# A minibinder for an MntA family antitoxin

The target was a type VII toxin-antitoxin system MntA family adenylyltransferase antitoxin from Cyanophyceae.

Target sequence: MSNFLGLQVDLERLLHEIPYLKMLILFGSRARGDTHSNSDWDFAVLYNEELRRQTVEGFGWFRDIGIIGDCLNLNSDKIDVVEIERCSELMAHHIARDGKLIYEQEPGLFEDFKKENILSQKTIDDIIRESRSQVYQFLQKQGL

Starting binder sequence: MDILEEFREYAEEILESDEEITESSIRKLFKKVRWYLSKEIIQEFLDFLLALFEKNGIDPSVLREQAKELLEVI

The predicted pose of the binder on its target:
Amino acid sequence: MSNFLGLQVDLERLLHEIPYLKMLILFGSRARGDTHSNSDWDFAVLYNEELRRQTVEGFGWFRDIGIIGDCLNLNSDKIDVVEIERCSELMAHHIARDGKLIYEQEPGLFEDFKKENILSQKTIDDIIRESRSQVYQFLQKQGL
Amino acid sequence: MDILEEFREYAEEILESDEEITESSIRKLFKKVRWYLSKEIIQEFLDFLLALFEKNGIDPSVLREQAKELLEVI
Repeated sequence: MSNFLGLQVDLERLLHEIPYLKMLILFGSRARGDTHSNSDWDFAVLYNEELRRQTVEGFGWFRDIGIIGDCLNLNSDKIDVVEIERCSELMAHHIARDGKLIYEQEPGLFEDFKKENILSQKTIDDIIRESRSQVYQFLQKQGL
Repeated sequence: MDILEEFREYAEEILESDEEITESSIRKLFKKVRWYLSKEIIQEFLDFLLALFEKNGIDPSVLREQAKELLEVI
């Protein structure tokens, strides 16, 4: 059992139950240090997808949330898990900017992720503008 | 597996539980949308959520309110 930012982490159990885990990152308000007692614990993961398919059948969001909660002694209602290879470009940027590494299978994985996913402010602004435009267009189309 | 299909399964589990649909249930759905929402699939996510809300008897105006909050975190 190790201690990470006040969080107890049972890495041996975690890797036993999620053997396809390549990287575990804490991000969001808990990583930034601007938390409140009711703030969620936001985790990002990188998986070995080939091994995952051989190990787990079906949809994994609930399974992995439960296992991570148990291994970190957190209520699963207070955590969330995002897969960095499947999340949006903007979310990957936030994880790269704010993330604190808990585990990486091989040295350099986290640094490579950060190098590949930090966006310029102009790119961020363009993504936000386009996304907002699409949401507003949808709402207007539906009379909402 | 396609991310929209995985989200569909997640959303169905959240909304079809034995418990009453709550603000917390809806907030969980939009938290997941926020993390996977990209400009290429925004319309598909929102269309799916609207249909899911109608199927479960949720007032469509809830979609408007939650979508505006989503814009604040994008």

All structures and binding outcomes described here were predicted by computation, and none was measured.

Round 1. Glu6Gln and Glu13Lys in the binder's first helix were combined with Leu46Lys in its third, and predicted affinity fell sharply. Glu6 had formed a salt bridge with target Arg86, Glu13 had touched target Phe62, and Leu46 had rested against target Val135 and Phe138. The variant could not be placed reliably on the target. Losing an ion pair or pressing a charge into a hydrophobic patch could each have been costly, but their effects were not separated. The starting design was retained.

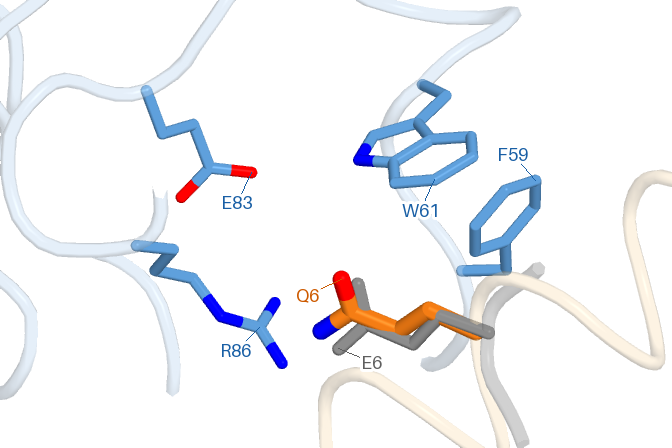
Glu6Gln laid onto the earlier design's pose near target Phe59, Trp61, Glu83 and Arg86, with the old side chain gray, the new one orange and target residues blue. Dashes in these pictures mark polar contacts in a single prediction; only those that persist from model to model count as bonds in the text.

Round 2. Leu71Ala, in the binder's fourth helix, ranked higher than the starting design. Leucine had lain against target Arg132, Val135 and Tyr136. Alanine still touched Val135 and Tyr136 and kept the backbone hydrogen bond to Arg132, while new hydrogen bonds joined the backbone of binder Glu72 to Arg132 and binder Glu6 to target Trp61. The smaller side chain may have let the helix end settle more comfortably. This variant became the best design so far.

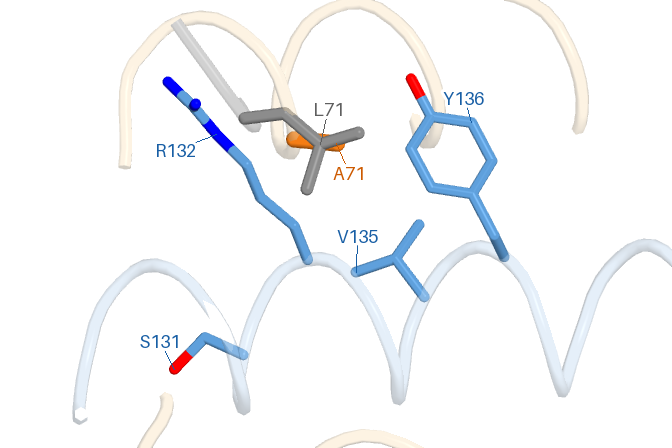
Leu71Ala beside target Ser131, Arg132, Val135 and Tyr136.

Round 3. With Leu46Ile in the third helix and Leu63Lys and Ala67Asp in the fourth, the binder was far less likely to bind, by the model. The original residues had together covered target Val135, Phe138 and Leu139, and no dependable arrangement emerged for the variant. Charged groups must shed water to enter such a nonpolar patch, which probably counted against lysine and aspartate, although the altered branching at position 46 may also have mattered. The replacements were discarded.

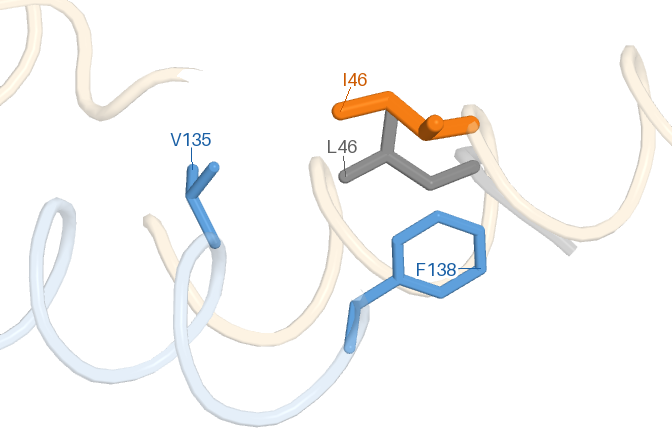
Leu46Ile laid onto the earlier design's pose near target Val135 and Phe138.

Round 4. Phe7Gln in the first helix, Leu37Phe in the loop after the second and Leu50Phe in the third were together computed to be strongly unfavorable. Binder Phe7 had leaned on target Trp61, whereas glutamine found no lasting partner. Position 37 still only grazed target Ser88, and Phe50 added target Leu144 to the existing contacts with Phe138 and Gln142. Hydrogen bonds from binder Glu6 to Trp61 and from binder Lys32 to the target Val81 backbone disappeared. Poorer hydrophobic cover for Trp61 was a plausible cause, as was crowding by the new rings. None was kept.

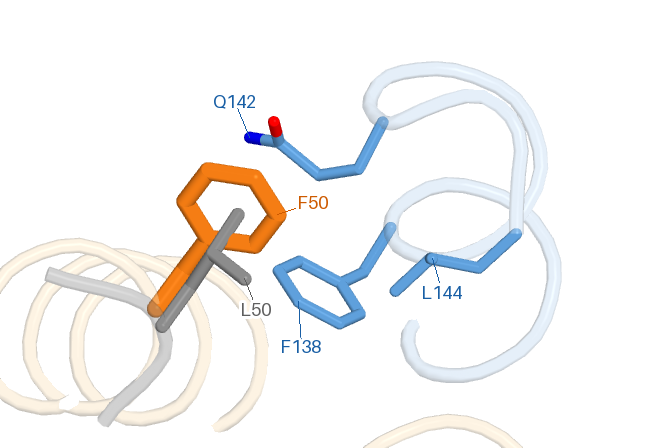
Leu50Phe beside target Phe138, Gln142 and Leu144.

Round 5. Lys68Arg, in the fourth helix, left predicted affinity essentially unchanged. Lysine had lain along target Leu139, while arginine only brushed Leu139 and Leu144, and binder Tyr10 picked up a contact with target Phe59. The position seemed to accept either long, positive side chain, and lysine stayed.

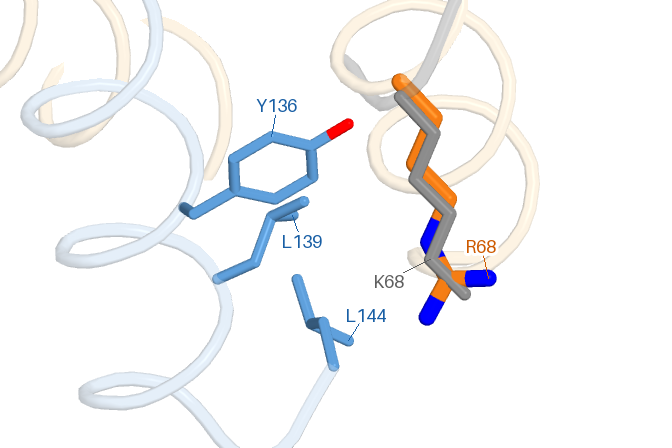
Lys68Arg beside target Tyr136, Leu139 and Leu144.

Round 6. A variant carrying Asp2Leu near the N-terminus, Arg34Lys in the second helix and Leu50Gln in the third ranked about level with the best design so far. Position 2 remained at the fringe of target Arg86, and position 34 lost a faint contact with target Met91. Gln50 kept target Phe138 but let go of Gln142. Elsewhere, gains around Ser131, Phe138 and Gln142 accompanied losses at target Trp61 and Phe62. The replaced side chains were probably peripheral, and the variant was not adopted.

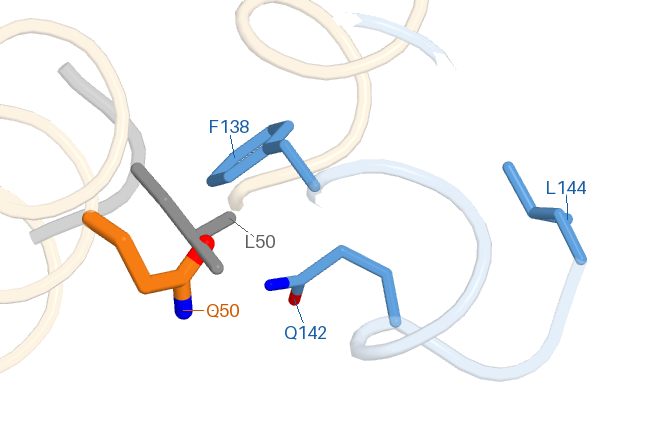
Leu50Gln beside target Phe138, Gln142 and Leu144.

Round 7. Glu6Asn and Phe7Ile in the first helix, with Leu50Met in the third, were computed to be roughly neutral. Asn6 exchanged the salt bridge to target Arg86 for a hydrogen bond and lost touch with target Trp61, which Ile7 barely reached. Met50 met target Phe138 and Gln142 as leucine had. New contacts elsewhere, including a hydrogen bond from binder Trp35 to target Asp80, may have compensated. In this combination, neither the charge at position 6 nor the ring at position 7 was indispensable. The best design so far stood.

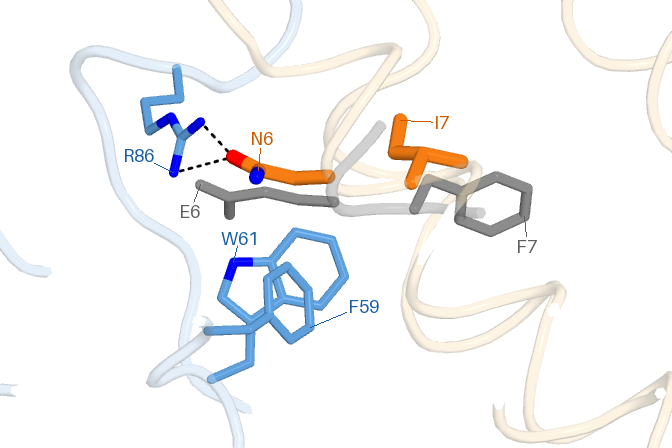
Glu6Asn and Phe7Ile beside target Phe59, Trp61 and Arg86.

Round 8. After Lys31Glu in the second helix and Leu63Met and Ala67Arg in the fourth, predicted affinity dropped steeply. Binder Lys31 had formed salt bridges with target Asp40 and Asp80, while Leu63 and Ala67 had touched target Phe138 and Leu139, respectively. The model found no convincing complex. Glutamate would be expected to repel the aspartates, and arginine would bring bulk and charge to a site that had held a methyl group. Either might have been enough, and the whole set was dropped.

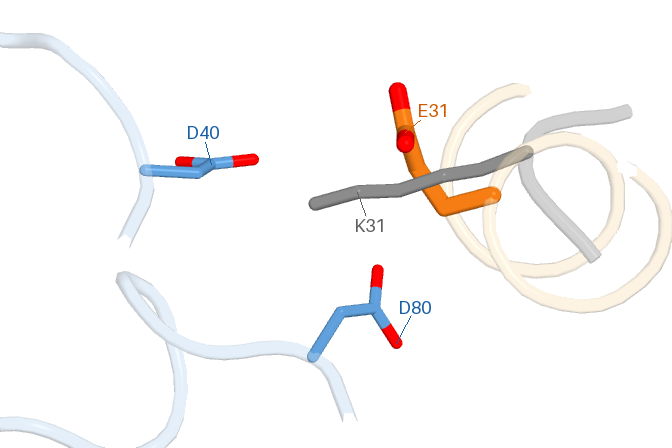
Lys31Glu laid onto the earlier design's pose near target Asp40 and Asp80.

Round 9. Met1Val and Ile74Val at the binder's two ends, together with Ala71Arg in the fourth helix, ranked much lower. Met1 had touched target Phe59, Ile74 had met target Ile128 and Ser131, and Ala71 had sat against target Val135 and Tyr136. The variant's position on the target was uncertain. Arginine may have crowded a site where alanine had outranked leucine, and it brought a like charge near target Arg132, but the shorter terminal side chains could also have contributed. These replacements were set aside.

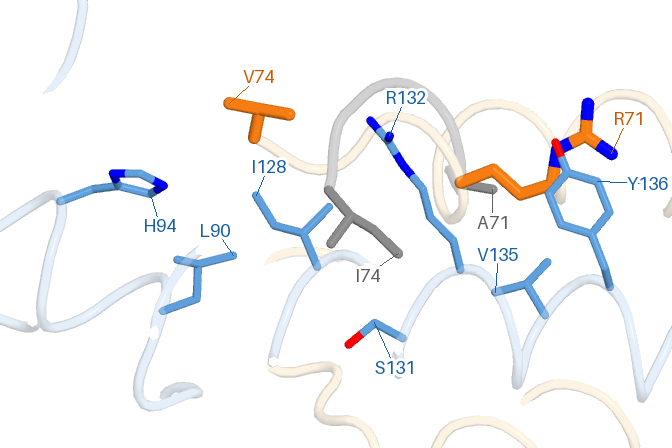
Ile74Val and Ala71Arg laid onto the earlier design's pose near target Leu90, His94, Ile128, Ser131, Arg132, Val135 and Tyr136.

Round 10. Ile42Arg, in the third helix, made the design much less likely to bind, by the model. Isoleucine had fitted against Ser131, Gln134 and Val135 on a target helix, and with arginine no trustworthy binding mode remained. Since this was the only replacement, the site appeared poorly suited to a long, charged side chain in place of a compact hydrophobic one. Isoleucine was retained.

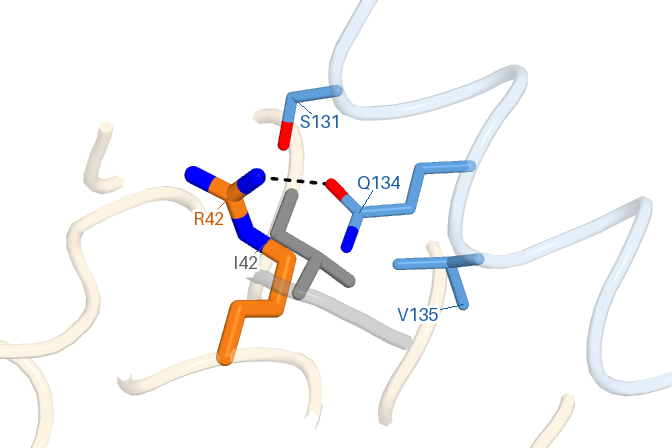
Ile42Arg beside target Ser131, Gln134 and Val135.

Round 11. Tyr10Arg, Lys31Arg and Leu63Gln, in the first, second and fourth helices, produced a large fall in predicted affinity. Binder Tyr10 had nestled against target Trp61 and Phe62, Lys31 had paired with target Asp40 and Asp80, and Leu63 had touched target Phe138. The variant had no well-defined placement. Because Arg31 preserved the positive charge, the loss of nonpolar surface at positions 10 and 63 was the likelier explanation, though this was not isolated. Nothing was carried forward.

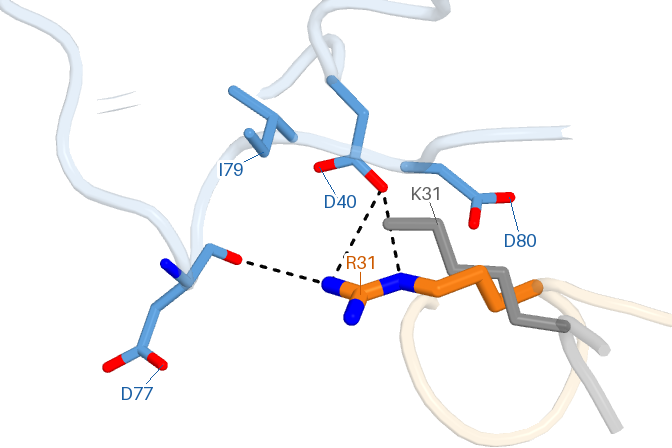
Lys31Arg beside target Asp40, Asp77, Ile79 and Asp80.

Round 12. Ile42Thr, in the third helix, was computed to be highly unfavorable. Threonine lost isoleucine's contact with target Ser131 and scarcely reached Gln134 and Val135, and distant contacts with target Phe59, Phe62 and the Val81 backbone also lapsed. Threonine is branched like isoleucine but smaller and polar. Taken with the arginine result, this suggested that the site needed to be filled snugly by a nonpolar group. Isoleucine again stayed.

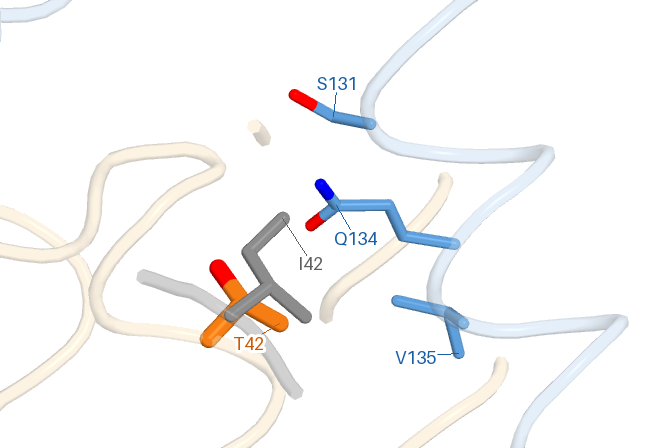
Ile42Thr beside target Ser131, Gln134 and Val135.

Round 13. With Pro60Ile, early in the fourth helix, the design ranked far lower. Proline had made only glancing contact with target Leu144, yet the variant could not be positioned with any certainty. The contacts did not explain this result. Proline often suits the first turn of a helix, so it may have served the binder's own fold, and it was kept.

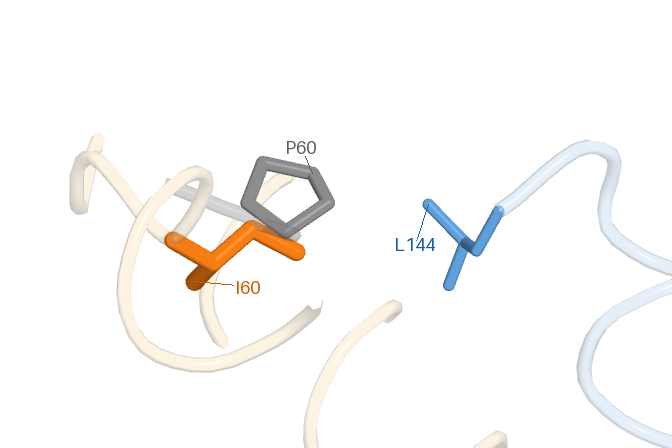
Pro60Ile laid onto the earlier design's pose near target Leu144.

Round 14. Met1Arg, at the N-terminus, lowered predicted affinity. Methionine had touched target Phe59 and made a backbone hydrogen bond to target Arg86, whereas arginine merely skimmed Arg86. Binder Glu13, Lys31 and Lys32 also lost contacts, with target Phe62, Asp80 and the Val81 backbone, respectively. Repulsion between the arginines and loss of the nonpolar contact were both plausible causes. The replacement was not retained.

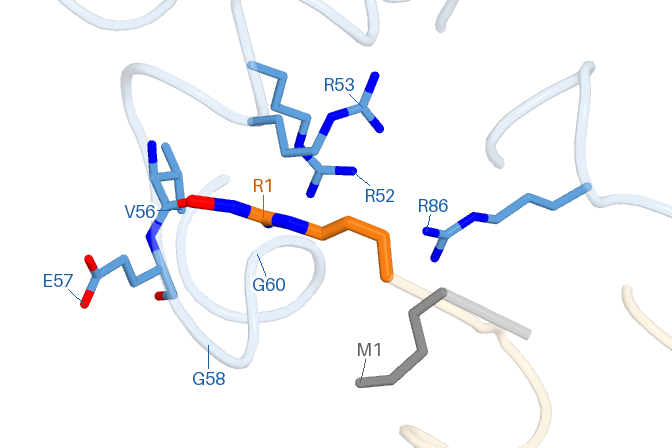
Met1Arg with target Arg52, Arg53, Val56, Glu57, Gly58, Gly60 and Arg86.

Round 15. Lys39Pro, in the loop between the second and third helices, raised predicted affinity. Lysine had formed a salt bridge with target Glu130. Proline gave this up but lay against target Ile127, Glu130 and Ser131. Hydrogen bonds appeared from binder Trp35 to target Asp80 and from binder Gln43 to target Lys141, although binder Lys31 lost its pairing with Asp80. A close-fitting ring that stiffened the loop may have been worth more than an exposed ion pair. The variant became the best design so far.

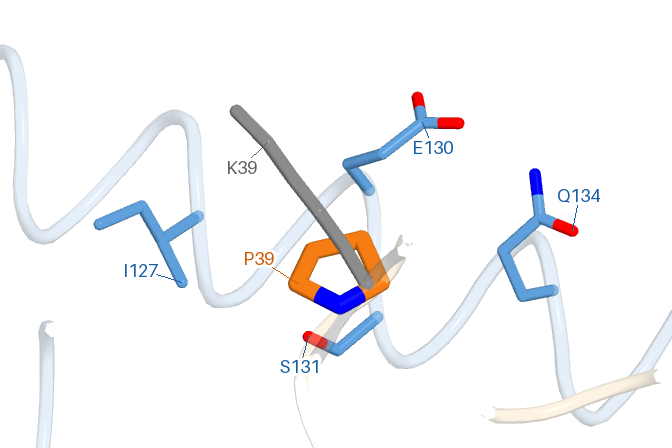
Lys39Pro beside target Ile127, Glu130, Ser131 and Gln134.

Round 16. Trp35Phe in the second helix, Leu37Ala in the following loop and Leu50Ala in the third helix together made the design more likely to bind, by the model. Phe35 lacked tryptophan's hydrogen bond to target Asp80, but it rested against that residue and target Phe27 while keeping contact with Val82 and Met91 and the backbone hydrogen bond to Ser88. Ala37 stayed marginal to Ser88, and Ala50 kept target Phe138 while releasing Gln142. The smaller side chains may have allowed a better fit, though none could be credited alone. All three were adopted.

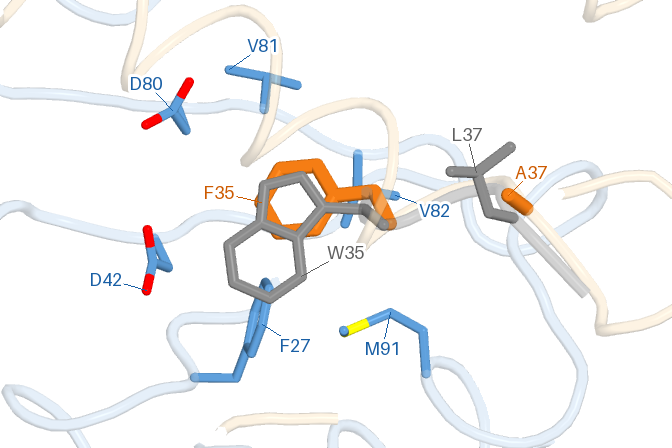
Trp35Phe and Leu37Ala with target Phe27, Asp42, Asp80, Val81, Val82 and Met91.

The best design overall came from round 16 and carried Trp35Phe, Leu37Ala, Lys39Pro, Leu50Ala and Leu71Ala. It ranked far higher than the starting design, and its interface was predicted with confidence.

Final binder sequence: MDILEEFREYAEEILESDEEITESSIRKLFKKVRFYASPEIIQEFLDFLAALFEKNGIDPSVLREQAKELAEVI

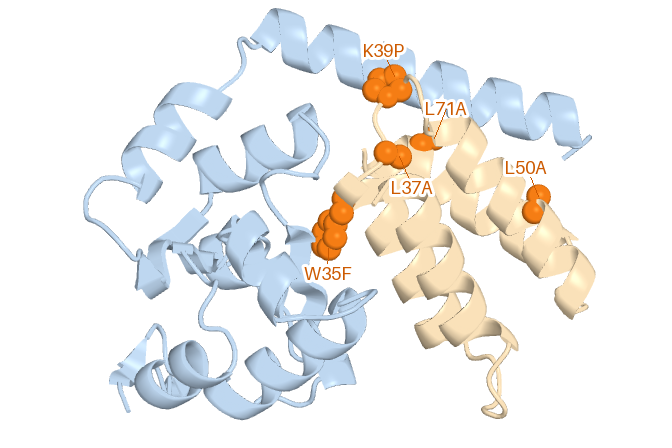
The final complex, with the target pale blue, the binder pale orange and side chains that differ from the start shown as orange spheres.

For this target, the predictions favored nonpolar cover for the helical face bearing Val135, Phe138 and Leu139. The binder supplied it through Ile42, Leu46, Leu63 and Ala67, with the clearest evidence for a snug hydrophobic residue at position 42. Single replacements also supported a small side chain at 71, proline at 39 and 60, and methionine over arginine at 1. In the modelled complex, binder Ile3, Phe7, Tyr10, Ile14 and Tyr36 covered target Trp61 and Phe62, an aromatic ring at 35 sat against target Phe27, Val82 and Met91, and the positive Lys31 met target Asp40, Asp42 and Asp80. Those preferences were less certain, resting on contacts and combined replacements, while position 50 tolerated varied side chains. The predictions argued against charged or polar groups on the hydrophobic face, bulk at 71 and, more tentatively, an acid facing the target's aspartates.